# Design review: a minibinder for a family 4 glycosyltransferase

The target is a glycosyltransferase family 4 protein from Sphingomonadaceae: MRVCILYDCLFPWTIGGAERWYRQVAQAHAAQGHDVTYLTLRQWERGAEPEIPGVTVIAVGPRMALYADGKRRILPPLVFGLGVLGHLILRGRRYGLVHGASFPFFSVLAAALVRPFARYRLAVDWHEVWTRDYWRRYLGPVGGAIGWWVQRLCAAAPQVPFAFSRLHAARAEALGTGPVTVLEGEYAGDAHPGAPAADPPFVLYAGRMIPEKRVPLLVEALALLMAQDSALSAVLLGRGPDLDAVREQVTALGLAERIALPGFVPAEEIERLQVGAAVIVQPSEREGYGMVVVEAAARGVPVVVIAGEDNAAAELVDPGENGFIAAGANPADLASAIGAALAGGPALRARTARWYAGNAQRLSFAASFERLIRTCAR

The starting design is a 64-residue minibinder: ESFFDEEDDKILDEFVDFLKKNSGSGSFSLIFAVFVAAFAALAASGNKKAKEFFRRFFRKLLKR

In silico complex, binder last:
């Protein structure tokens, strides 16, 4: 089969959940003997072209900064969409399947426009579906209305729709996609043999420091816990617009000796911290899936997330088995959930590992890829 | 530029002919209008490859 993947970024030049998903999908198709083309904006310096066995990578637009002032720029989606459009007009009749992410919309709209001519199947992944109110908050009244309308137009296009959560599947269906297939697994890693948590215990955050991750809220919750536990420490890994504010907050609270903010660390150190953490906290306002929950559970590490209408990661948490869900986005509720995870000790760690073992197949990339192929074959 | 060889030009003709014959769908018309606007924005920004591709495209579209 000839397959075209549409995503404006490429792992590992850009690191993120969707980047990893599309790289894995490309490699899984190649491993099955499929002819795979990956369309992207250029992510590399000229002369350093990617070499991915069995995958033809094509830059349909230049390297562009995708963010300005902590927000996604509008121009790069248009450039990518037009690059995809040009490619599919000229080469689309060669593909049996074109597969991409709904966001940033113009690439999928380009594929939808060409599909009646080129006659390929169009698969669209709805990683996150933004509400009308969130569009307004993100781009203001006018820009938000345009974004909302473009998202609705993308949903109306004939497609084979997928999502990674029940939350976003239901939202995409409400926009008019038709029945959405939920792919419950994105994890391609292994289970890790049970290593004990570090002693004394520490809390880990690892991710981008952007407003939706709410790292400042985590610091407030840690302050409450550390007032009651002199041995507790924390490591907050990552960079982003909020890092300086978080560092100032930690210093102002007098917690600089107990909350470490090392930025990025080598991959082997990240692994040691993930295995050794007593609990991993993902305090996100919004998630499309929640890979951190699966990754932690594979290591026997319980996760704390926060309940919220936009947070699909909560679907992956079975309270008391693999972690806890903070009832609200406030320091007291988050501290309570973290405290429960800390109190669970080795018994909770063992339960988390068993939870992963019992769910590993369902949460696997391989199971989702098989379901994707079978659904697109209909 | 060798970007648009004779085969590519022929395929573009076929796509334009397809569009002329099939221009009645409401969703199709809205998606097309989105890309006309995006083309105008990119042409104004000076993107050479996009400008050349869509210049050829619209020349063919407007031709009888």
């Amino acid at each position: 089969m000839r397959v075209c993947i549409l995503y404006d970024c490429l792992f590992p030049w850009t690191i993120g959940g969707a980047e990893r998903w599309y790289r894995q999908v490309a490699q899984a198709h190649a491993a099955q003997g499929h002819d795979v083309t990956y369309l992207t904006l250029r992510q590399w310096e000229r002369g350093a072209e990617p070499e991915i066995p069995g995958v033809t990578v094509i830059a349909v637009g230049p390297r562009m900064a995708l963010y300005a002032d902590g927000k996604r720029r509008i121009l790069p989606p248009l450039v990518f969409g037009l690059g995809v459009l040009g490619h599919l007009i000229l080469r689309g009749r060669r593909y049996g399947l074109v597969h991409g992410a709904s966001f940033p919309f113009f690439s999928v709209l380009a594929a939808a426009l060409v599909r009646p001519f080129a006659r390929y199947r169009l698969a669209v992944d709805w990683h996150e579906v933004w509400t009308r109110d969130y569009w307004r908050r993100y781009l203001g009244p006018v820009g938000g209305a345009i974004g909302w309308w473009v998202q609705r137009l993308c949903a109306a296009a004939p497609q084979v729709p997928f999502a990674f959560s029940r939350l976003h599947a239901a939202r995409a269906e409400a926009l008019g996609t038709g029945p959405v297939t939920v792919l419950e697994g994105e994890y391609a890693g292994d289970a890790h043999p049970g290593a004990p948590a570090a002693d004394p215990p520490f809390v880990l955050y690892a991710g981008r420091m952007i407003p939706e991750k709410r790292v400042p809220l985590l610091v407030e919750a840690l302050a409450l816990l550390m007032a009651q536990d002199s041995a507790l420490s924390a490591v907050l890994l990552g960079r982003g617009p909020d890092l300086d504010a978080v560092r100032e907050q930690v210093t102002a609270l007098g917690l600089a000796e107990r909350i470490a903010l090392p930025g990025f660390v080598p991959a082997e150190e990240i692994e040691r911290l993930q295995v050794g953490a007593a609990v991993i906290v993902q305090p996100s306002e919004r998630e499309g899936y929640g890979m951190v929950v699966v990754e932690a559970a594979a290591r026997g590490v319980p996760v704390v997330v926060i309940a919220g209408e936009d947070n699909a990661a909560a679907e992956l948490v079975d309270p008391g088995e693999n972690g806890f869900i903070a009832a609200g986005a406030n320091p007291a509720d988050l501290a309570s959930a973290i405290g429960a995870a800390l109190a669970g000790g080795p018994a909770l760690r063992a339960r988390t590992a068993r939870w992963y073992a019992g769910n590993a197949q369902r949460l696997s990339f391989a199971a989702s890829f098989e379901r994707l192929i079978r659904t697109c074959a209909r | 530029e060798s970007f648009f060889d004779e085969e590519d030009d022929k395929i573009l003709d076929e796509f334009v002919d397809f569009l002329k014959k099939n221009s009645g769908s409401g969703s199709f018309s809205l998606i097309f209008a989105v890309f006309v606007a995006a083309f105008a924005a990119l042409a104004a920004s000076g993107n050479k490859k996009a400008k050349e591709f869509f210049r050829r495209f619209f020349r063919k579209l407007l031709k009888r």

The site is a largely hydrophobic, helical surface that includes the target's Leu78 to Arg93, Phe106 to Phe117, and Leu153. All three binder helices touch it, and helix 1 forms salt bridges from Asp8 and Glu14 to the target's Arg91 and Arg93, respectively. Every structure and binding outcome here comes from a predictive model, and none is measured.

## Around the hydrophobic face

Trial 1 puts methionine in place of both the binder's Ser27, which grazes target Leu153, and Phe53, which rests on target Gly86, Ile89 and Leu90. Put simply, the pair is predicted to make the binder stick far less tightly, and the start remains the running best. The variant cannot be placed reliably on the target. Losing the ring at 53 may be the cost, but that swap is not tested alone.

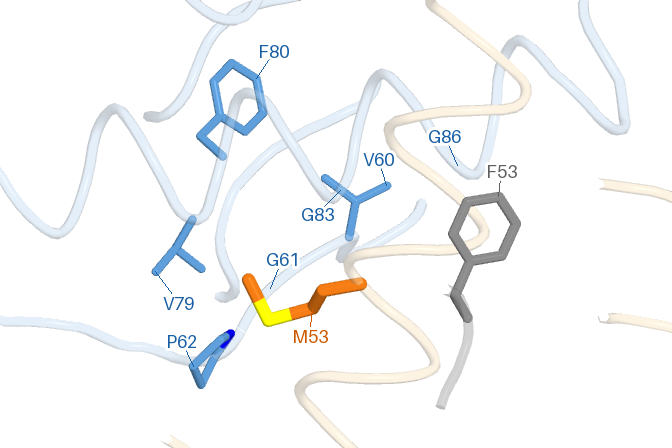
Methionine in place of Phe53, overlaid on the earlier pose, with the old side chain gray, the new one orange, and target residues including Val79, Phe80 and Gly86 blue. The close-ups each come from a single predicted structure, whose polar contacts are dashed; a bond that most other predictions lack is treated as absent in the text.

Trial 2 tries tryptophan in place of Ile31 and methionine in place of Phe54. Ile31 lies against target Leu109, Leu113 and Leu153, and Phe54 against target Leu82 and Leu85. Of the two designs, the better predicted binder is the running best, by a wide margin. No dependable pose emerges. Crowding at 31 and lost aromatic packing at 54 are both plausible causes.

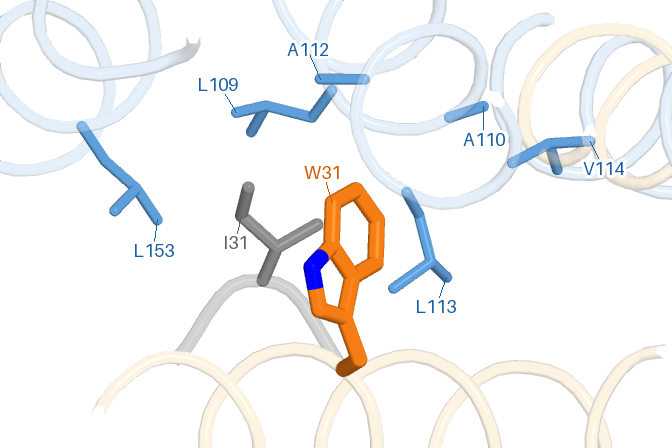
Tryptophan in place of Ile31, overlaid on the earlier pose beside target Leu109, Leu113 and Leu153.

Trial 3 puts tyrosine in place of Phe18, whose ring meets target Pro116 and Phe117. After this swap, the binder is expected to show a large loss in affinity relative to the running best. The model finds no convincing bound arrangement, so no contacts explain why an added hydroxyl costs so much.

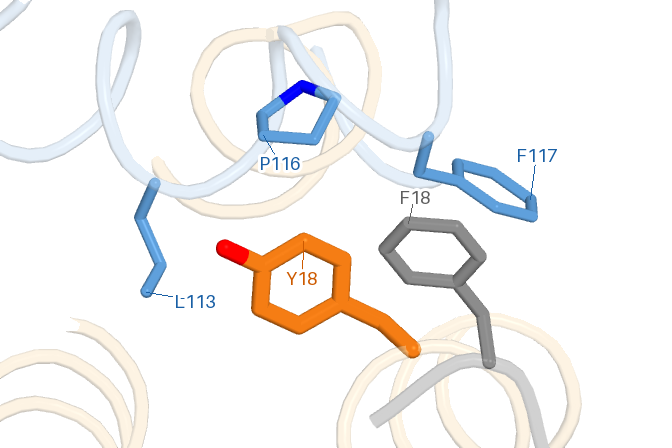
Tyrosine in place of Phe18, overlaid on the earlier pose near target Leu113, Pro116 and Phe117.

Trial 4 changes helix 2, with methionine in place of Ser27 and tyrosine in place of Phe28. The serine only brushes target Leu153, while the phenylalanine sits on target Leu113. Modelled binding improves, and the variant becomes the running best. Met27 reaches target Ala156, Ala157 and Pro158, and Tyr28 keeps Leu113 while adding Pro116. Wider coverage probably helps, though neither swap can take sole credit. Met27 also appears in trial 1, which points suspicion there toward position 53.

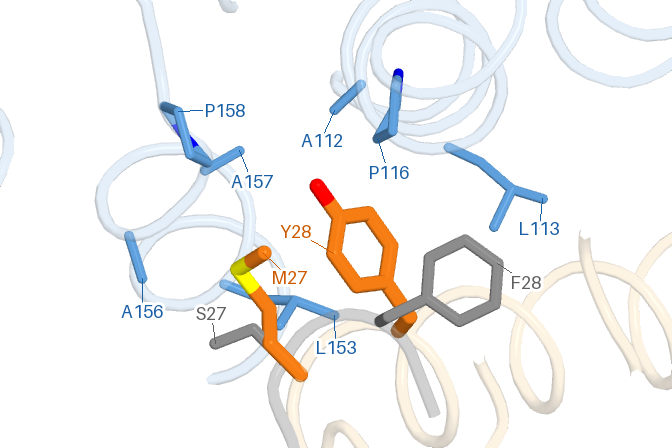
Methionine in place of Ser27 and tyrosine in place of Phe28, with target Leu113, Pro116 and Ala156 to Pro158.

Trial 5 tries histidine in place of Phe18, which still touches target Pro116 and Phe117. In this mutant, predicted binding is enhanced, and the swap carries forward. His18 keeps both partners, while the binder's Phe4 loses target Leu90, so the contacts do not explain the gain. A smaller ring may fit this spot better than phenylalanine or the longer tyrosine, although the tyrosine result comes from a design without Met27 and Tyr28.

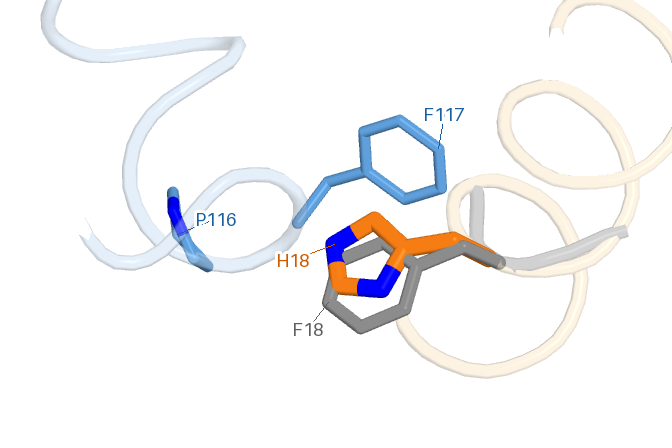
Histidine in place of Phe18, beside target Pro116 and Phe117.

## The patch around target Val79 and Leu82

Trial 6 puts leucine in place of Gly46, a binder loop residue with no consistent target contact. From what the model says, this likely enhances binding, and Leu46 joins the running best. It settles on target Val79 and Leu82. Elsewhere, binder Phe4 regains target Leu90 and binder Phe32 meets target Leu113, while binder Ala38 and Leu42 lose target Leu78 and Leu82, respectively. The gain plausibly comes from covering hydrophobic surface that glycine cannot reach.

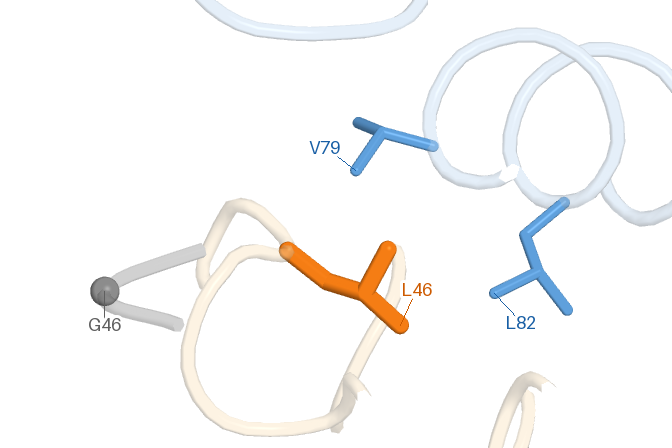
Leucine in place of Gly46 near target Val79 and Leu82, with the old binder overlaid on the new pose.

Trial 7 combines tryptophan in place of Ala38 with isoleucine in place of Asn47. Ala38 contacts target Leu82, and Asn47 skims target Ala59 and Val60. In short, the variant is predicted to hold the target much less tightly, and it is dropped. Its position on the target is too uncertain to read. Tryptophan may not fit in alanine's space, though the loop swap could also contribute.

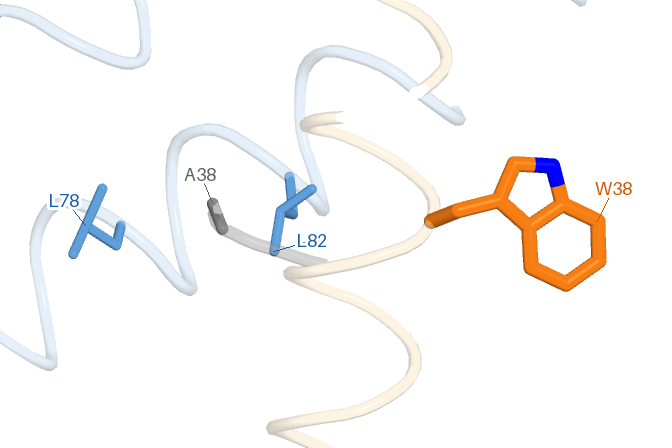
Tryptophan in place of Ala38, overlaid on the earlier pose beside target Leu78 and Leu82.

Trial 8 puts valine in place of Leu42, which now touches target Leu75 and Leu78, and glycine in place of Ala43, which has no lasting target contact. Between the running best and this variant, the better predicted binder is the variant, so both swaps stay. Val42 keeps both leucines and adds target Val79, while Gly43 finds no steady partner. The shorter branched side chain may seat more neatly, but its effect cannot be separated from the glycine's.

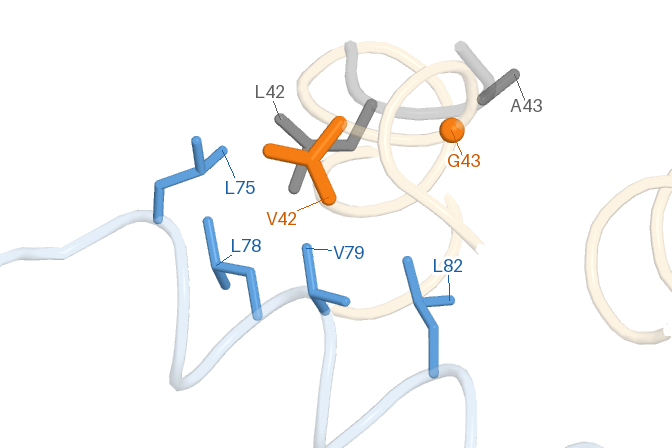
Valine in place of Leu42 and glycine in place of Ala43, with target Leu75, Leu78, Val79 and Leu82.

## The centre of the site and its flanks

Trial 9 tries aspartate in place of Phe35 and threonine in place of Asn47. Phe35 nests among target Gly81, Leu82, Leu85, Phe106, Leu109 and Ala110, while Asn47 lightly brushes target Ala59 to Pro62. After these swaps, the binder is expected to lose affinity, and neither is kept. Asp35 retains only Leu85, and Thr47 rests on target Gly61. The likeliest cause is a short, charged group replacing a ring in a nonpolar pocket, though that swap is not isolated.

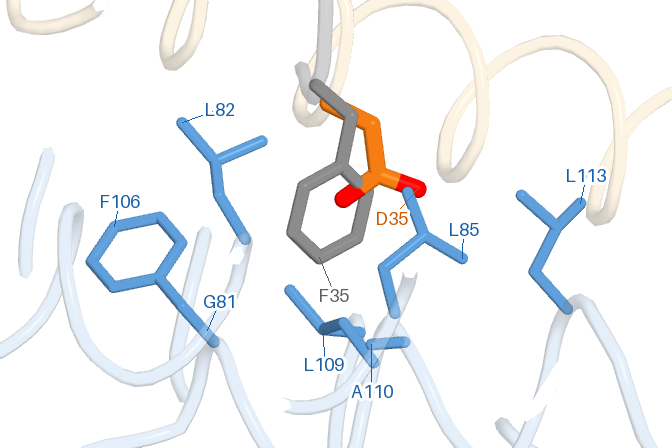
Aspartate in place of Phe35, among target Leu82, Leu85, Phe106 and Leu109.

Trial 10 puts lysine in place of Met27, which covers target Ala156 to Pro158, and aspartate in place of Asn47, still grazing target Ala59 to Pro62. Computed binding holds about steady, and the running best is unchanged. Lys27 hydrogen-bonds to the backbone of target Ala156, Asp47 has no stable contact, and binder Tyr28 loses target Leu113. The hydrogen bond may roughly offset the lost packing.

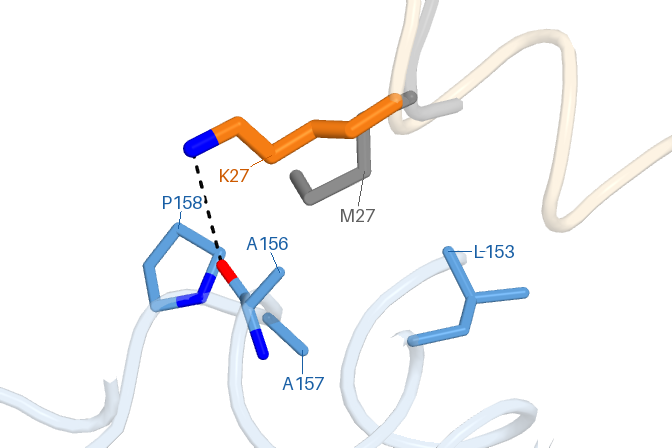
Lysine in place of Met27, near target Leu153 and Ala156 to Pro158.

Trial 11 pairs alanine in place of Phe15 with tyrosine in place of Ala38. Phe15 spans target Ile89, Val114 and Phe117, and Ala38 now meets target Leu78 and Leu82. Predicted binding is sharply diminished in this mutant, so it is set aside. The model yields no trustworthy complex. A cavity at 15, crowding at 38 as suspected in trial 7, or both could be responsible.

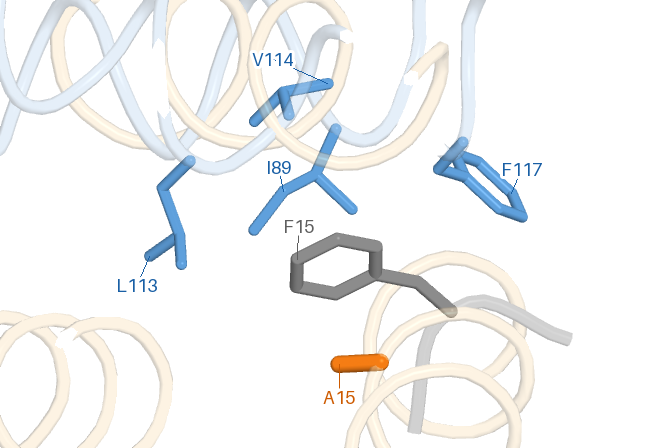
Alanine in place of Phe15, overlaid on the earlier pose beside target Ile89, Val114 and Phe117.

Trial 12 puts valine in place of Ile11, which leans on target Leu90 and Phe117. According to the model, this likely has little effect on binding, and Ile11 stays. Valine keeps both contacts, suggesting that isoleucine's extra carbon adds little.

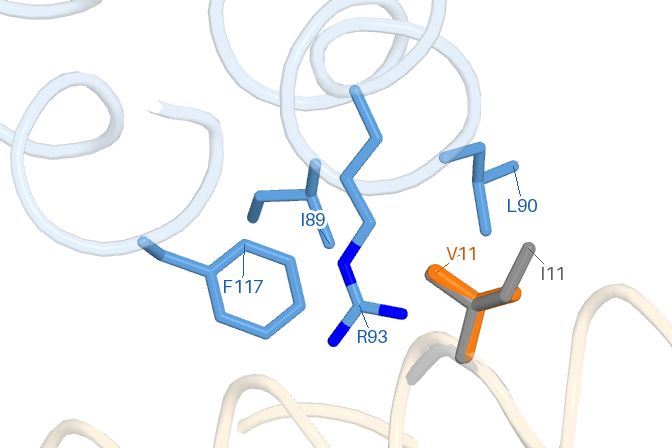
Valine in place of Ile11, with target Ile89, Leu90, Arg93 and Phe117.

Trial 13 tries glutamate in place of Ile31, the partner of target Leu109, Leu113 and Leu153, and alanine in place of Val34, which touches target Phe106. Put simply, the variant is predicted to stick less tightly, and it is not kept. Glu31 holds Leu113 and gains target Ala112 but loses the other leucines, while Ala34 hardly reaches Phe106. Charge on a nonpolar surface and thinner packing may each contribute.

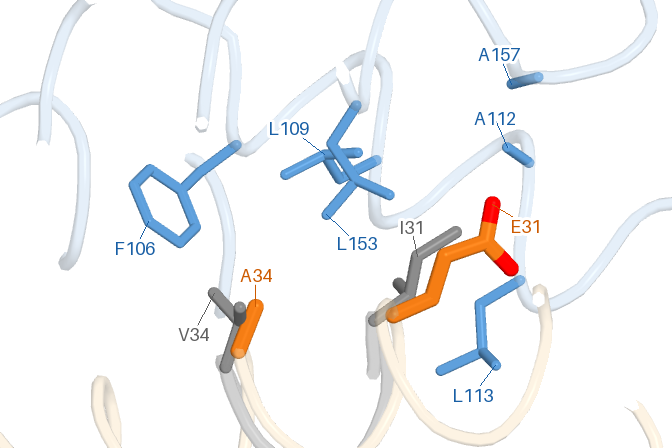
Glutamate in place of Ile31 and alanine in place of Val34, with target Phe106, Leu109, Leu113 and Leu153.

## The whole interface

The best design overall comes from trial 8 and carries His18, Met27, Tyr28, Val42, Gly43 and Leu46. It is predicted to bind far better than the start, with a confidently modelled interface.

Its sequence is: ESFFDEEDDKILDEFVDHLKKNSGSGMYSLIFAVFVAAFAAVGASLNKKAKEFFRRFFRKLLKR

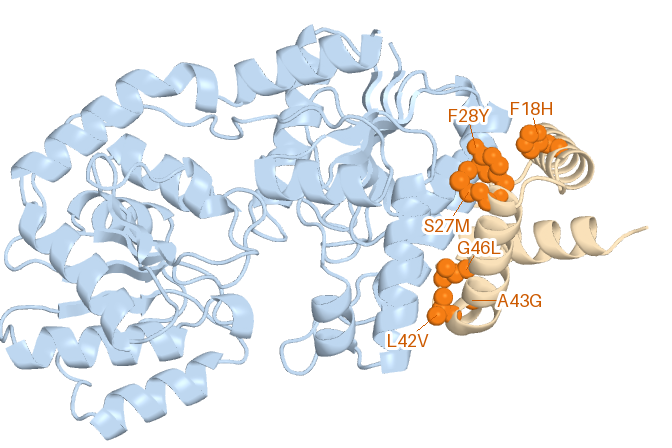
The final complex, with the target pale blue, the binder pale orange, and side chains that differ from the start as orange spheres.

The predictions favor a broad hydrophobic binder face, with aromatic Phe35 at the centre, aliphatic Ile31 and Val34 beside it, and Phe15, Phe53 and Phe54 around them, although the evidence for each comes from paired swaps. The salt bridges from Asp8 and Glu14 persist but are untested. At the binder's edges, the predictions favor histidine at 18, leucine at 46, Met27 with Tyr28, and Val42 with Gly43, while position 11 accepts isoleucine or valine. They argue against tyrosine at 18 and, with less certainty about individual swaps, against bulky rings at 31 or 38, acidic residues at 31 or 35, and loss of the rings at 15, 53 or 54.